# Editing a nanobody against a glutathione S-transferase N-terminal domain-containing protein

The target is a glutathione S-transferase N-terminal domain-containing protein from Actinomycetota.

Target sequence: MLTLYQAEWCPDSHRVRQRLTELGVPFVAMQVEPRPEDREELREASGDDAIPVLLTEDDDAIGGADAIIAWLDEHYAEPDTARGHRAQARAHRF

Starting nanobody, numbered sequentially along the chain: QVQLQESGGGLVQAGGSLRLSCAASGYTLSPSMTGWYRQAPGKEREFVAAILKSGSTIYADSVKGRFTISRDNAKNTVYLQMNSLKPEDTAVYYCAAQESRGGFKTYWGQGTQVTVSS

This is the structural model for those sequences.
């Protein structure tokens, strides 16, 4: 199971969650403290307090939305429903 | 304190090759990810490639098949082999390392200029 350190208000976290939705990939969403200096669990897992961070089952930690999305695209085939998810995202902005 | 130093940039004709190096100095920790970003004038910095703790590699779509990232742990050095270079690859290339333990943010190098002429 993939784990994503993220927050609802974080635009880069949103980019990653949108891609996970498009790919139909289940994940555990880990919440982080609002202040970076208070994110001890994330620093222990990844060595960084910035979000988003993806933890893979192979004990890799990937920071930054672009790198995470590139990794997801390499490991998962895009399903036929992905374009429908993109259309919904354009229609229902948060 | 970890310091990253890029080298290997320069001027090259389109279709040519360059190899960038990123050497870590100071206390070297086990980074969770070491990679390359680039920034062209007037553009935002973009992800290029990374190598993970496991040895797995990640590439941006724009460089897949042309660039290869590798790591020499004995030398604390990460390499970016850039083949089939295009004018759009022109940018300052930055090495970045993310700490794998001890609660630390991304370390950045000073950058090395790559210029691809047509």

All structures and binding changes here are a model's predictions, not measurements.

## Mutant 1

Does S54G, in the binder's CDR2, compromise recognition of the target?

Prediction: Yes, modelled recognition is severely compromised. S54 hydrogen-bonds to target D60 through both backbone and side chain. Glycine removes the hydroxyl and loosens the backbone, either of which could explain why the mutant cannot be placed reliably on the target. The starting design remains the template, the best design so far and the basis for the next mutant.

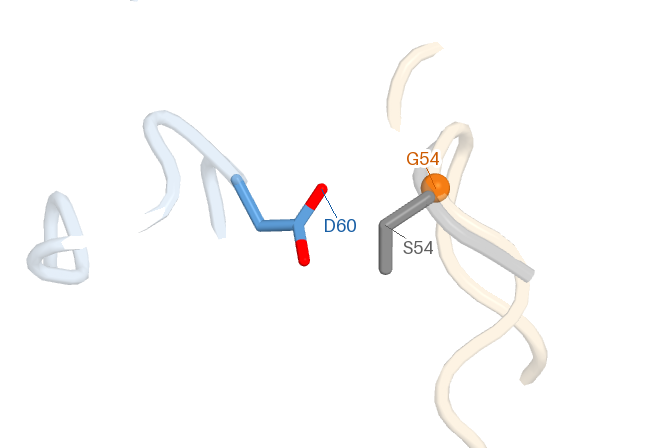
S54G beside target D60, with the old side chain in gray, the new residue in orange and the target in blue. The close-ups each come from a single predicted structure, whose polar contacts are dashed; the text follows the consensus of the predictions, so the two can differ.

## Mutant 2

What happens to binding of the target when the binder carries L52G in CDR2?

Prediction: Binding probably deteriorates sharply. L52 rests against target D60 and I62, whereas the glycine mutant has no dependable bound arrangement. Leucine likely supplies important hydrophobic cover for I62, which glycine cannot replace. The template keeps L52.

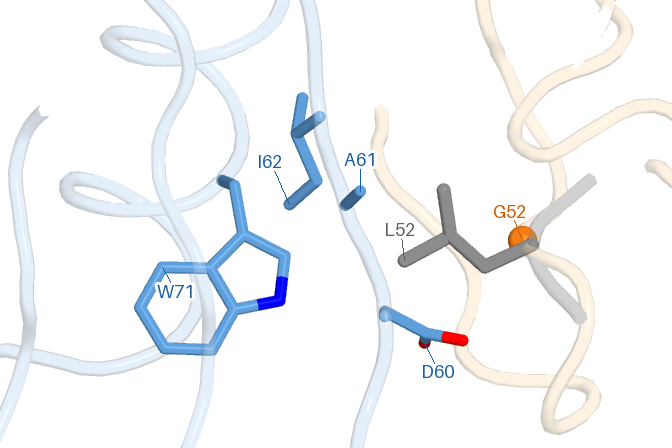
L52G with target D60, A61, I62 and W71.

## Mutant 3

What effect does G103D, in CDR3, have on the binder's affinity for the target?

Prediction: Computed affinity increases greatly. G103 only grazes target R43 and G47, and the aspartate has no consistent partner. However, binder F104 now settles against R43 and G47, while binder Q98 stops packing against target G63. The benefit may be indirect, with the less flexible aspartate favoring a different loop shape. G103D enters the template.

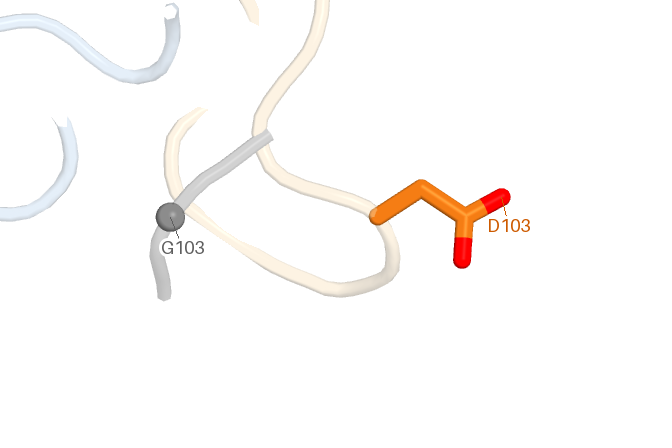
G103D, with the old binder superimposed on the new pose.

## Mutant 4

Would E99R, in CDR3, make the binder better?

Prediction: Probably not; it looks worse. E99 brushes target G47, and arginine makes only glancing contact with S46, G47 and D48, forming no salt bridge. Meanwhile, binder S32 loses its hydrogen bond to the target S46 backbone, and binder F104 loses its packing against G47. The longer, oppositely charged side chain may disturb its neighbors. The template keeps E99.

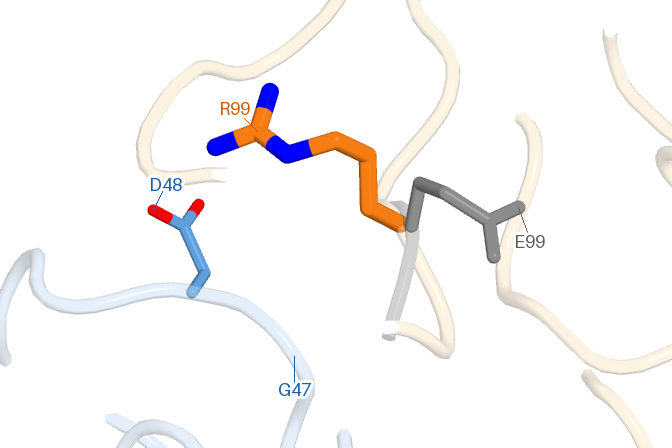
E99R with target G47 and D48.

## Mutant 5

Does L52A, in CDR2, compromise recognition of the target?

Prediction: Yes, recognition is expected to suffer. Alanine still meets target D60 but no longer packs against I62 as leucine does. A new contact between binder M33 and target G63 does not make up the difference, suggesting that leucine's reach matters. The template is unchanged.

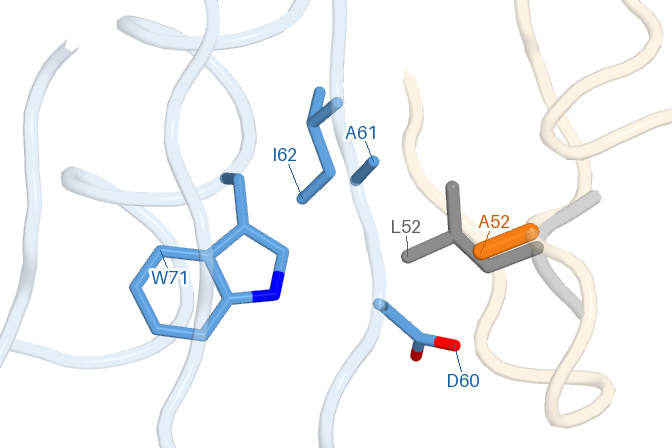
L52A with target D60, A61, I62 and W71.

## Mutant 6

What happens to binding when the binder carries F104G in CDR3?

Prediction: Binding probably improves. F104 lies against target R43 and G47, while glycine only skims these residues, D48 and D49. Binder Q98 gains packing against D48. Removing the aromatic ring may let CDR3 fit this polar stretch more comfortably, so a residue in contact is not necessarily a useful one. G104 joins D103 in the template.

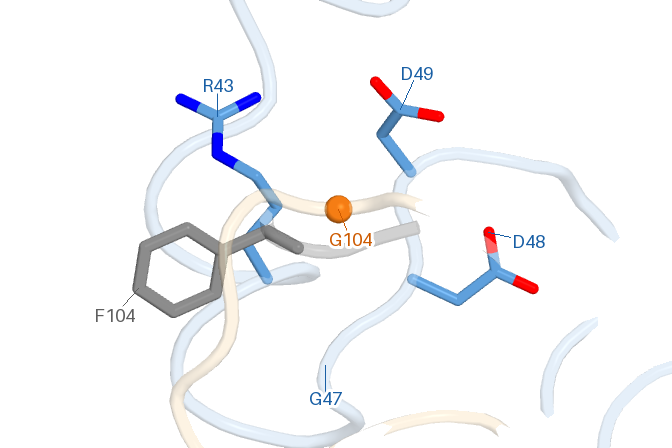
F104G with target R43, G47, D48 and D49.

## Mutant 7

How do L52E, K53L and S56G in CDR2, together with G104D in CDR3, affect affinity?

Prediction: Computed affinity falls steeply, and no convincing complex emerges. In the template, L52 sits against target D60 and I62, K53 and S56 lightly touch D60, and G104 skirts target R43 and G47 to D49. Adding two acids and removing a lysine near target aspartates could cause repulsion, on top of losing the leucine, but no single edit can be blamed. None is kept.

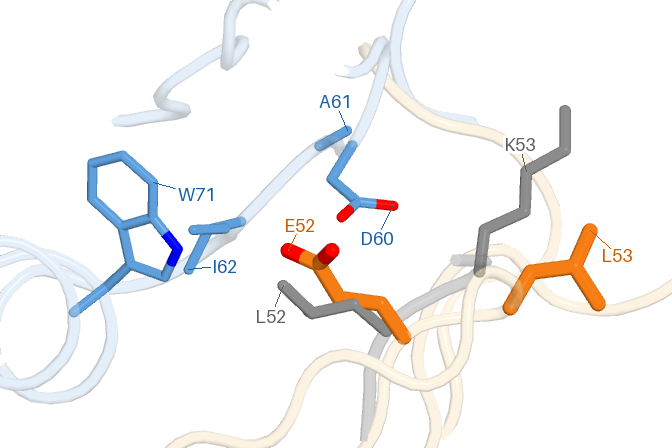
L52E and K53L, overlaid on the earlier design's pose, with target D60, A61, I62 and W71.

## Mutant 8

Would S32Q, in CDR1, make the binder better?

Prediction: Probably not; it looks about the same. Serine's hydrogen bond to the target S46 backbone gives way to packing of the longer glutamine against S46 and A61. The exchange appears roughly even, and the template retains S32.

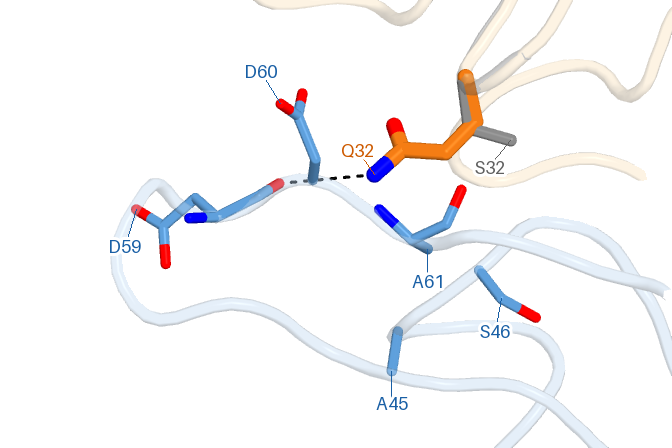
S32Q with target A45, S46, D59, D60 and A61.

## Mutant 9

Do S32D in CDR1, Y59R in CDR2, and R101K and G104S in CDR3 compromise recognition?

Prediction: Yes, modelled recognition is badly compromised. D32 lies against target S46 without serine's hydrogen bond. R59 grazes target A70, as tyrosine does, and also E74. K101 loses arginine's faint contact with target G47, while S104 presses against R43 and G47 more than glycine does.

Elsewhere, binder F47 gains packing against target A70, but binder Q98 loses both its hydrogen bond and its packing with target D48. That loss, or the added acid near an acidic surface, may contribute, though the edits cannot be separated. The template stands.

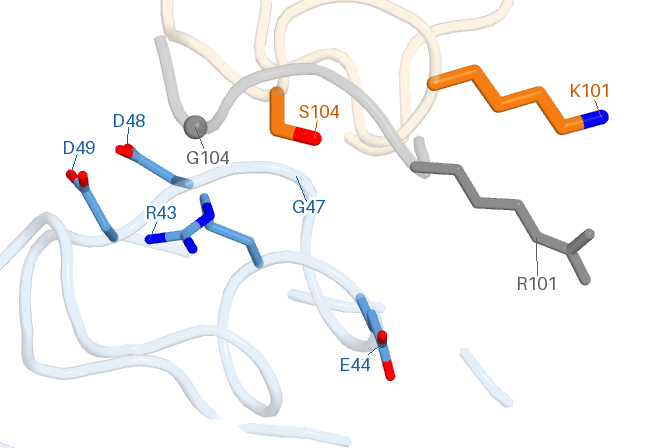
G104S and R101K with target R43, E44, G47, D48 and D49.

## Mutant 10

What happens to binding when the binder carries L52D in CDR2?

Prediction: Binding probably deteriorates greatly. Leucine's fit against target D60 and I62 is replaced by an uncertain placement of the whole binder. Aspartate seems to suit neither neighbor, bringing a like charge to D60 and little nonpolar surface to I62. L52 stays.

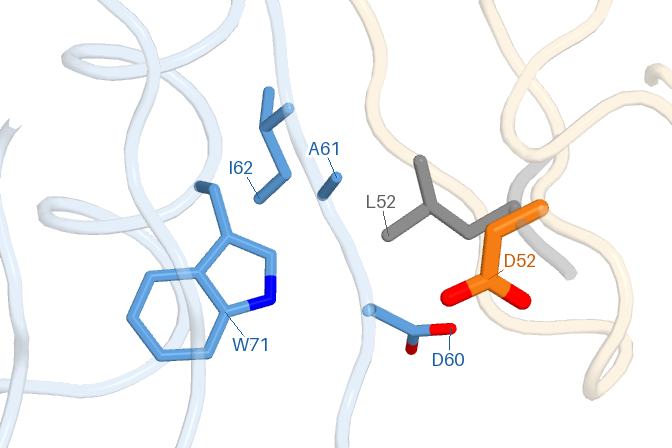
L52D, overlaid on the earlier design's pose, with target D60, A61, I62 and W71.

## Mutant 11

What effect does L52P, in CDR2, have on affinity for the target?

Prediction: Expected affinity drops sharply. Proline keeps the contact with target D60 and loses the one with I62. Alanine does the same at a smaller cost, so proline's constrained backbone and missing amide hydrogen may additionally distort CDR2. The edit is discarded.

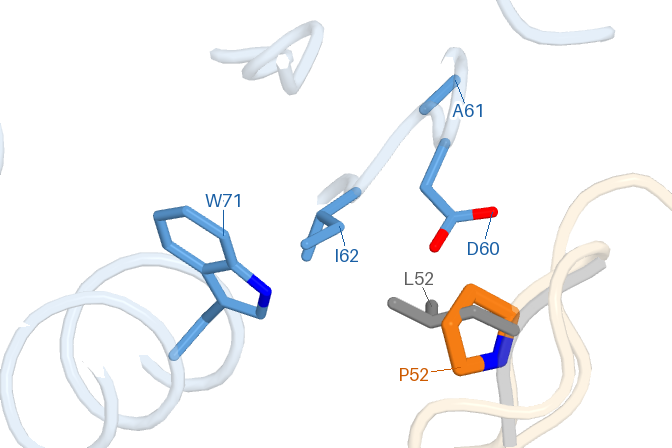
L52P with target D60, A61, I62 and W71.

## Mutant 12

Would E99Q, in CDR3, make the binder better?

Prediction: Probably not; it looks essentially unchanged. E99 has marginal contact with target S46 and G47, and glutamine with G47 alone. A new hydrogen bond from the binder's K53 backbone to target D60 brings no evident gain. The negative charge at 99 seems dispensable, even though the bulkier, positive arginine is unfavorable. E99 remains.

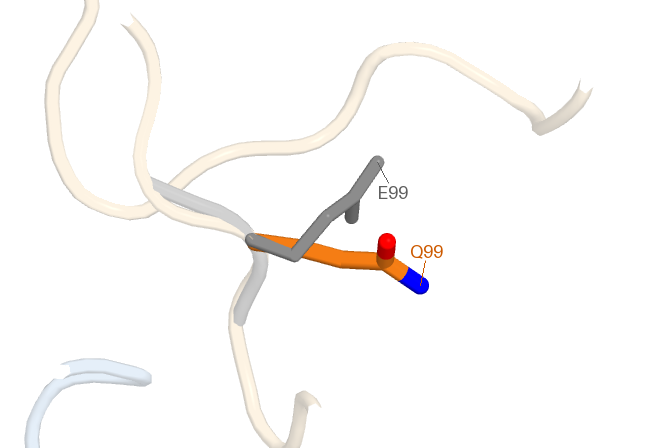
A close view of E99Q on the binder.

## Mutant 13

Does L52H, in CDR2, compromise recognition of the target?

Prediction: Yes, modelled recognition suffers heavily. With histidine replacing the leucine that covers target D60 and I62, no reliable binding mode appears. Bulk alone seems insufficient, since a flat, polar ring is a poor copy of a branched hydrocarbon. The template is unchanged.

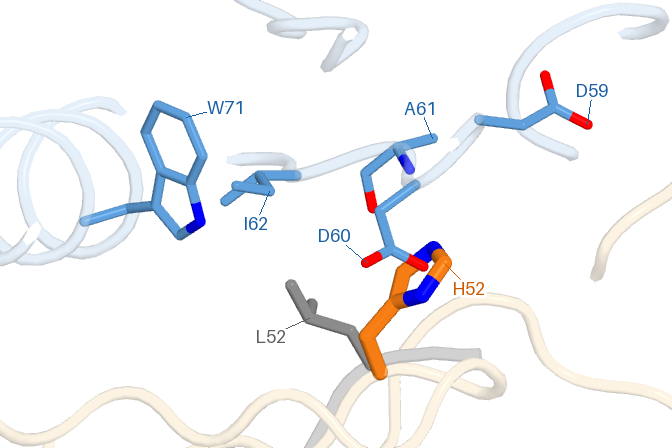
L52H, overlaid on the earlier design's pose, with target D59, D60, A61, I62 and W71.

## Mutant 14

What happens to binding when the binder carries Y59F in CDR2?

Prediction: Binding probably stays level. Both rings merely brush target A70, so the tyrosine hydroxyl appears to add little at the interface. The template keeps Y59.

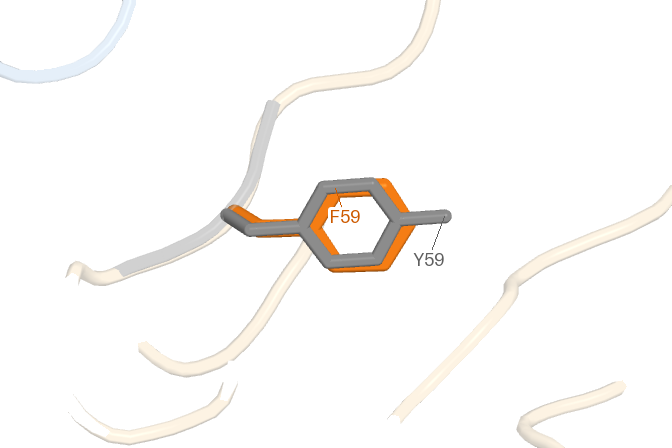
A close view of Y59F on the binder.

## Mutant 15

How does T106A, in CDR3, affect the binder's affinity?

Prediction: There is no discernible effect on computed affinity. T106 hydrogen-bonds to target D48, and alanine makes no lasting contact. The bond may be worth little because water can satisfy the same groups. T106 stays in the template.

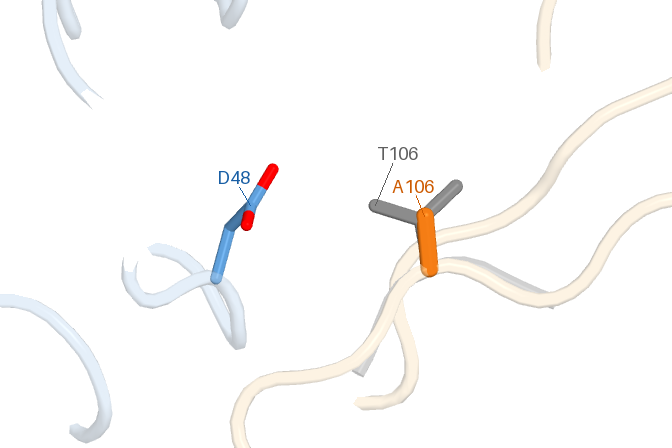
T106A with target D48.

## Mutant 16

Would P31S and S32Q in CDR1, with K105R and T106S in CDR3, make the binder better?

Prediction: Probably, yes. Position 31 has no persistent target contact before or after. Q32 trades serine's hydrogen bond to the target S46 backbone for packing against that residue. R105 loses lysine's slight touch on target G47, and S106 preserves threonine's hydrogen bond to target D48.

The unedited binder Q98 gives up its hydrogen bond to D48 and bonds instead to the backbone of target S46, A61 and G63. Its amide can both donate and accept hydrogen bonds, and bridging the target's loop and strand may explain the gain. S32Q alone is neutral, and no individual edit can take the credit. All four enter the template.

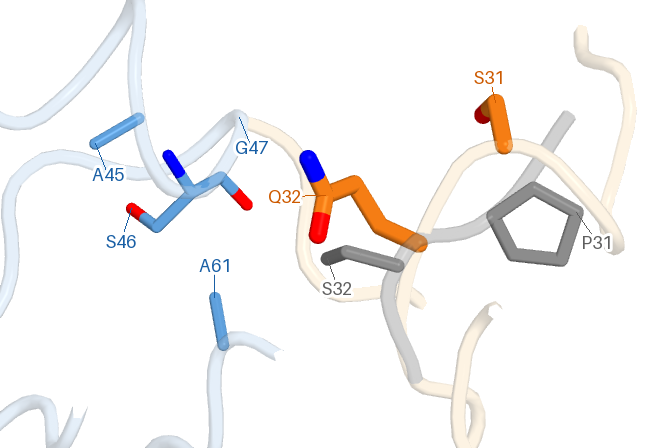
S32Q and P31S with target A45, S46, G47 and A61.

## Mutant 17

Do Q32T and M33S in CDR1, L52V in CDR2 and G104F in CDR3 compromise recognition?

Prediction: Yes, expected recognition is far poorer, and the binder has no trustworthy placement. In the template, Q32 meets target S46, M33 and L52 both cover target I62, L52 also meets D60, and G104 grazes target P36 and D49. Shortening both 33 and 52 may uncover I62, while F104 reverses an earlier favorable edit. The separate effects are unresolved, and none of the edits is kept.

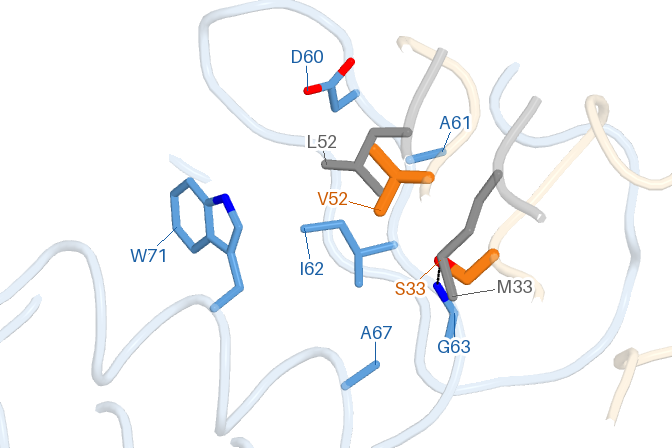
L52V and M33S with target D60, A61, I62, G63, A67 and W71.

## What the target wants from a binder

The best design overall is mutant 16, which carries P31S, S32Q, G103D, F104G, K105R and T106S. It has a confidently modelled interface and is predicted to bind far better than the starting nanobody.

Final sequence: QVQLQESGGGLVQAGGSLRLSCAASGYTLSSQMTGWYRQAPGKEREFVAAILKSGSTIYADSVKGRFTISRDNAKNTVYLQMNSLKPEDTAVYYCAAQESRGDGRSYWGQGTQVTVSS

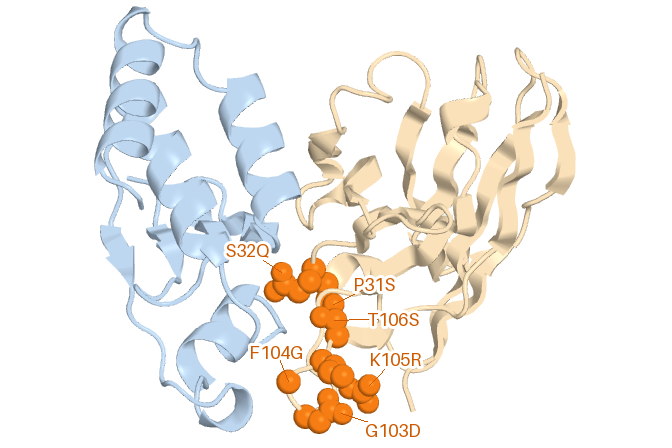
The final complex, with the target in pale blue, the binder in pale orange and side chains that differ from the start as orange spheres.

The predictions favor hydrophobic cover over target I62 and the neighboring helix. Binder M33, L52 and I58 converge on I62, I58 also reaches target A70 and W71, and framework F47 rests against target D66 and A67. Of these, only L52 is tested alone, and it outperforms glycine, alanine, aspartate, proline and histidine. Beside it, the predictions favor serine at 54, hydrogen-bonded to target D60.

Along target S46 to D49, they favor small or polar binder residues. Q32 lies against S46, and Q98 links the backbones of S46, A61 and G63. S100 meets target R43 and hydrogen-bonds to the G47 backbone and to D49. Aspartate at 103 and glycine at 104 each help with little direct contact, perhaps by shaping CDR3. The hydroxyls at binder positions 59 and 106 and the charge at 99 appear optional.

The predictions argue against shrinking L52 or making it polar, against glycine at 54, and against arginine at 99 or phenylalanine at 104. Acids at 32 and 104 also deserve caution, although that evidence comes only from combined edits.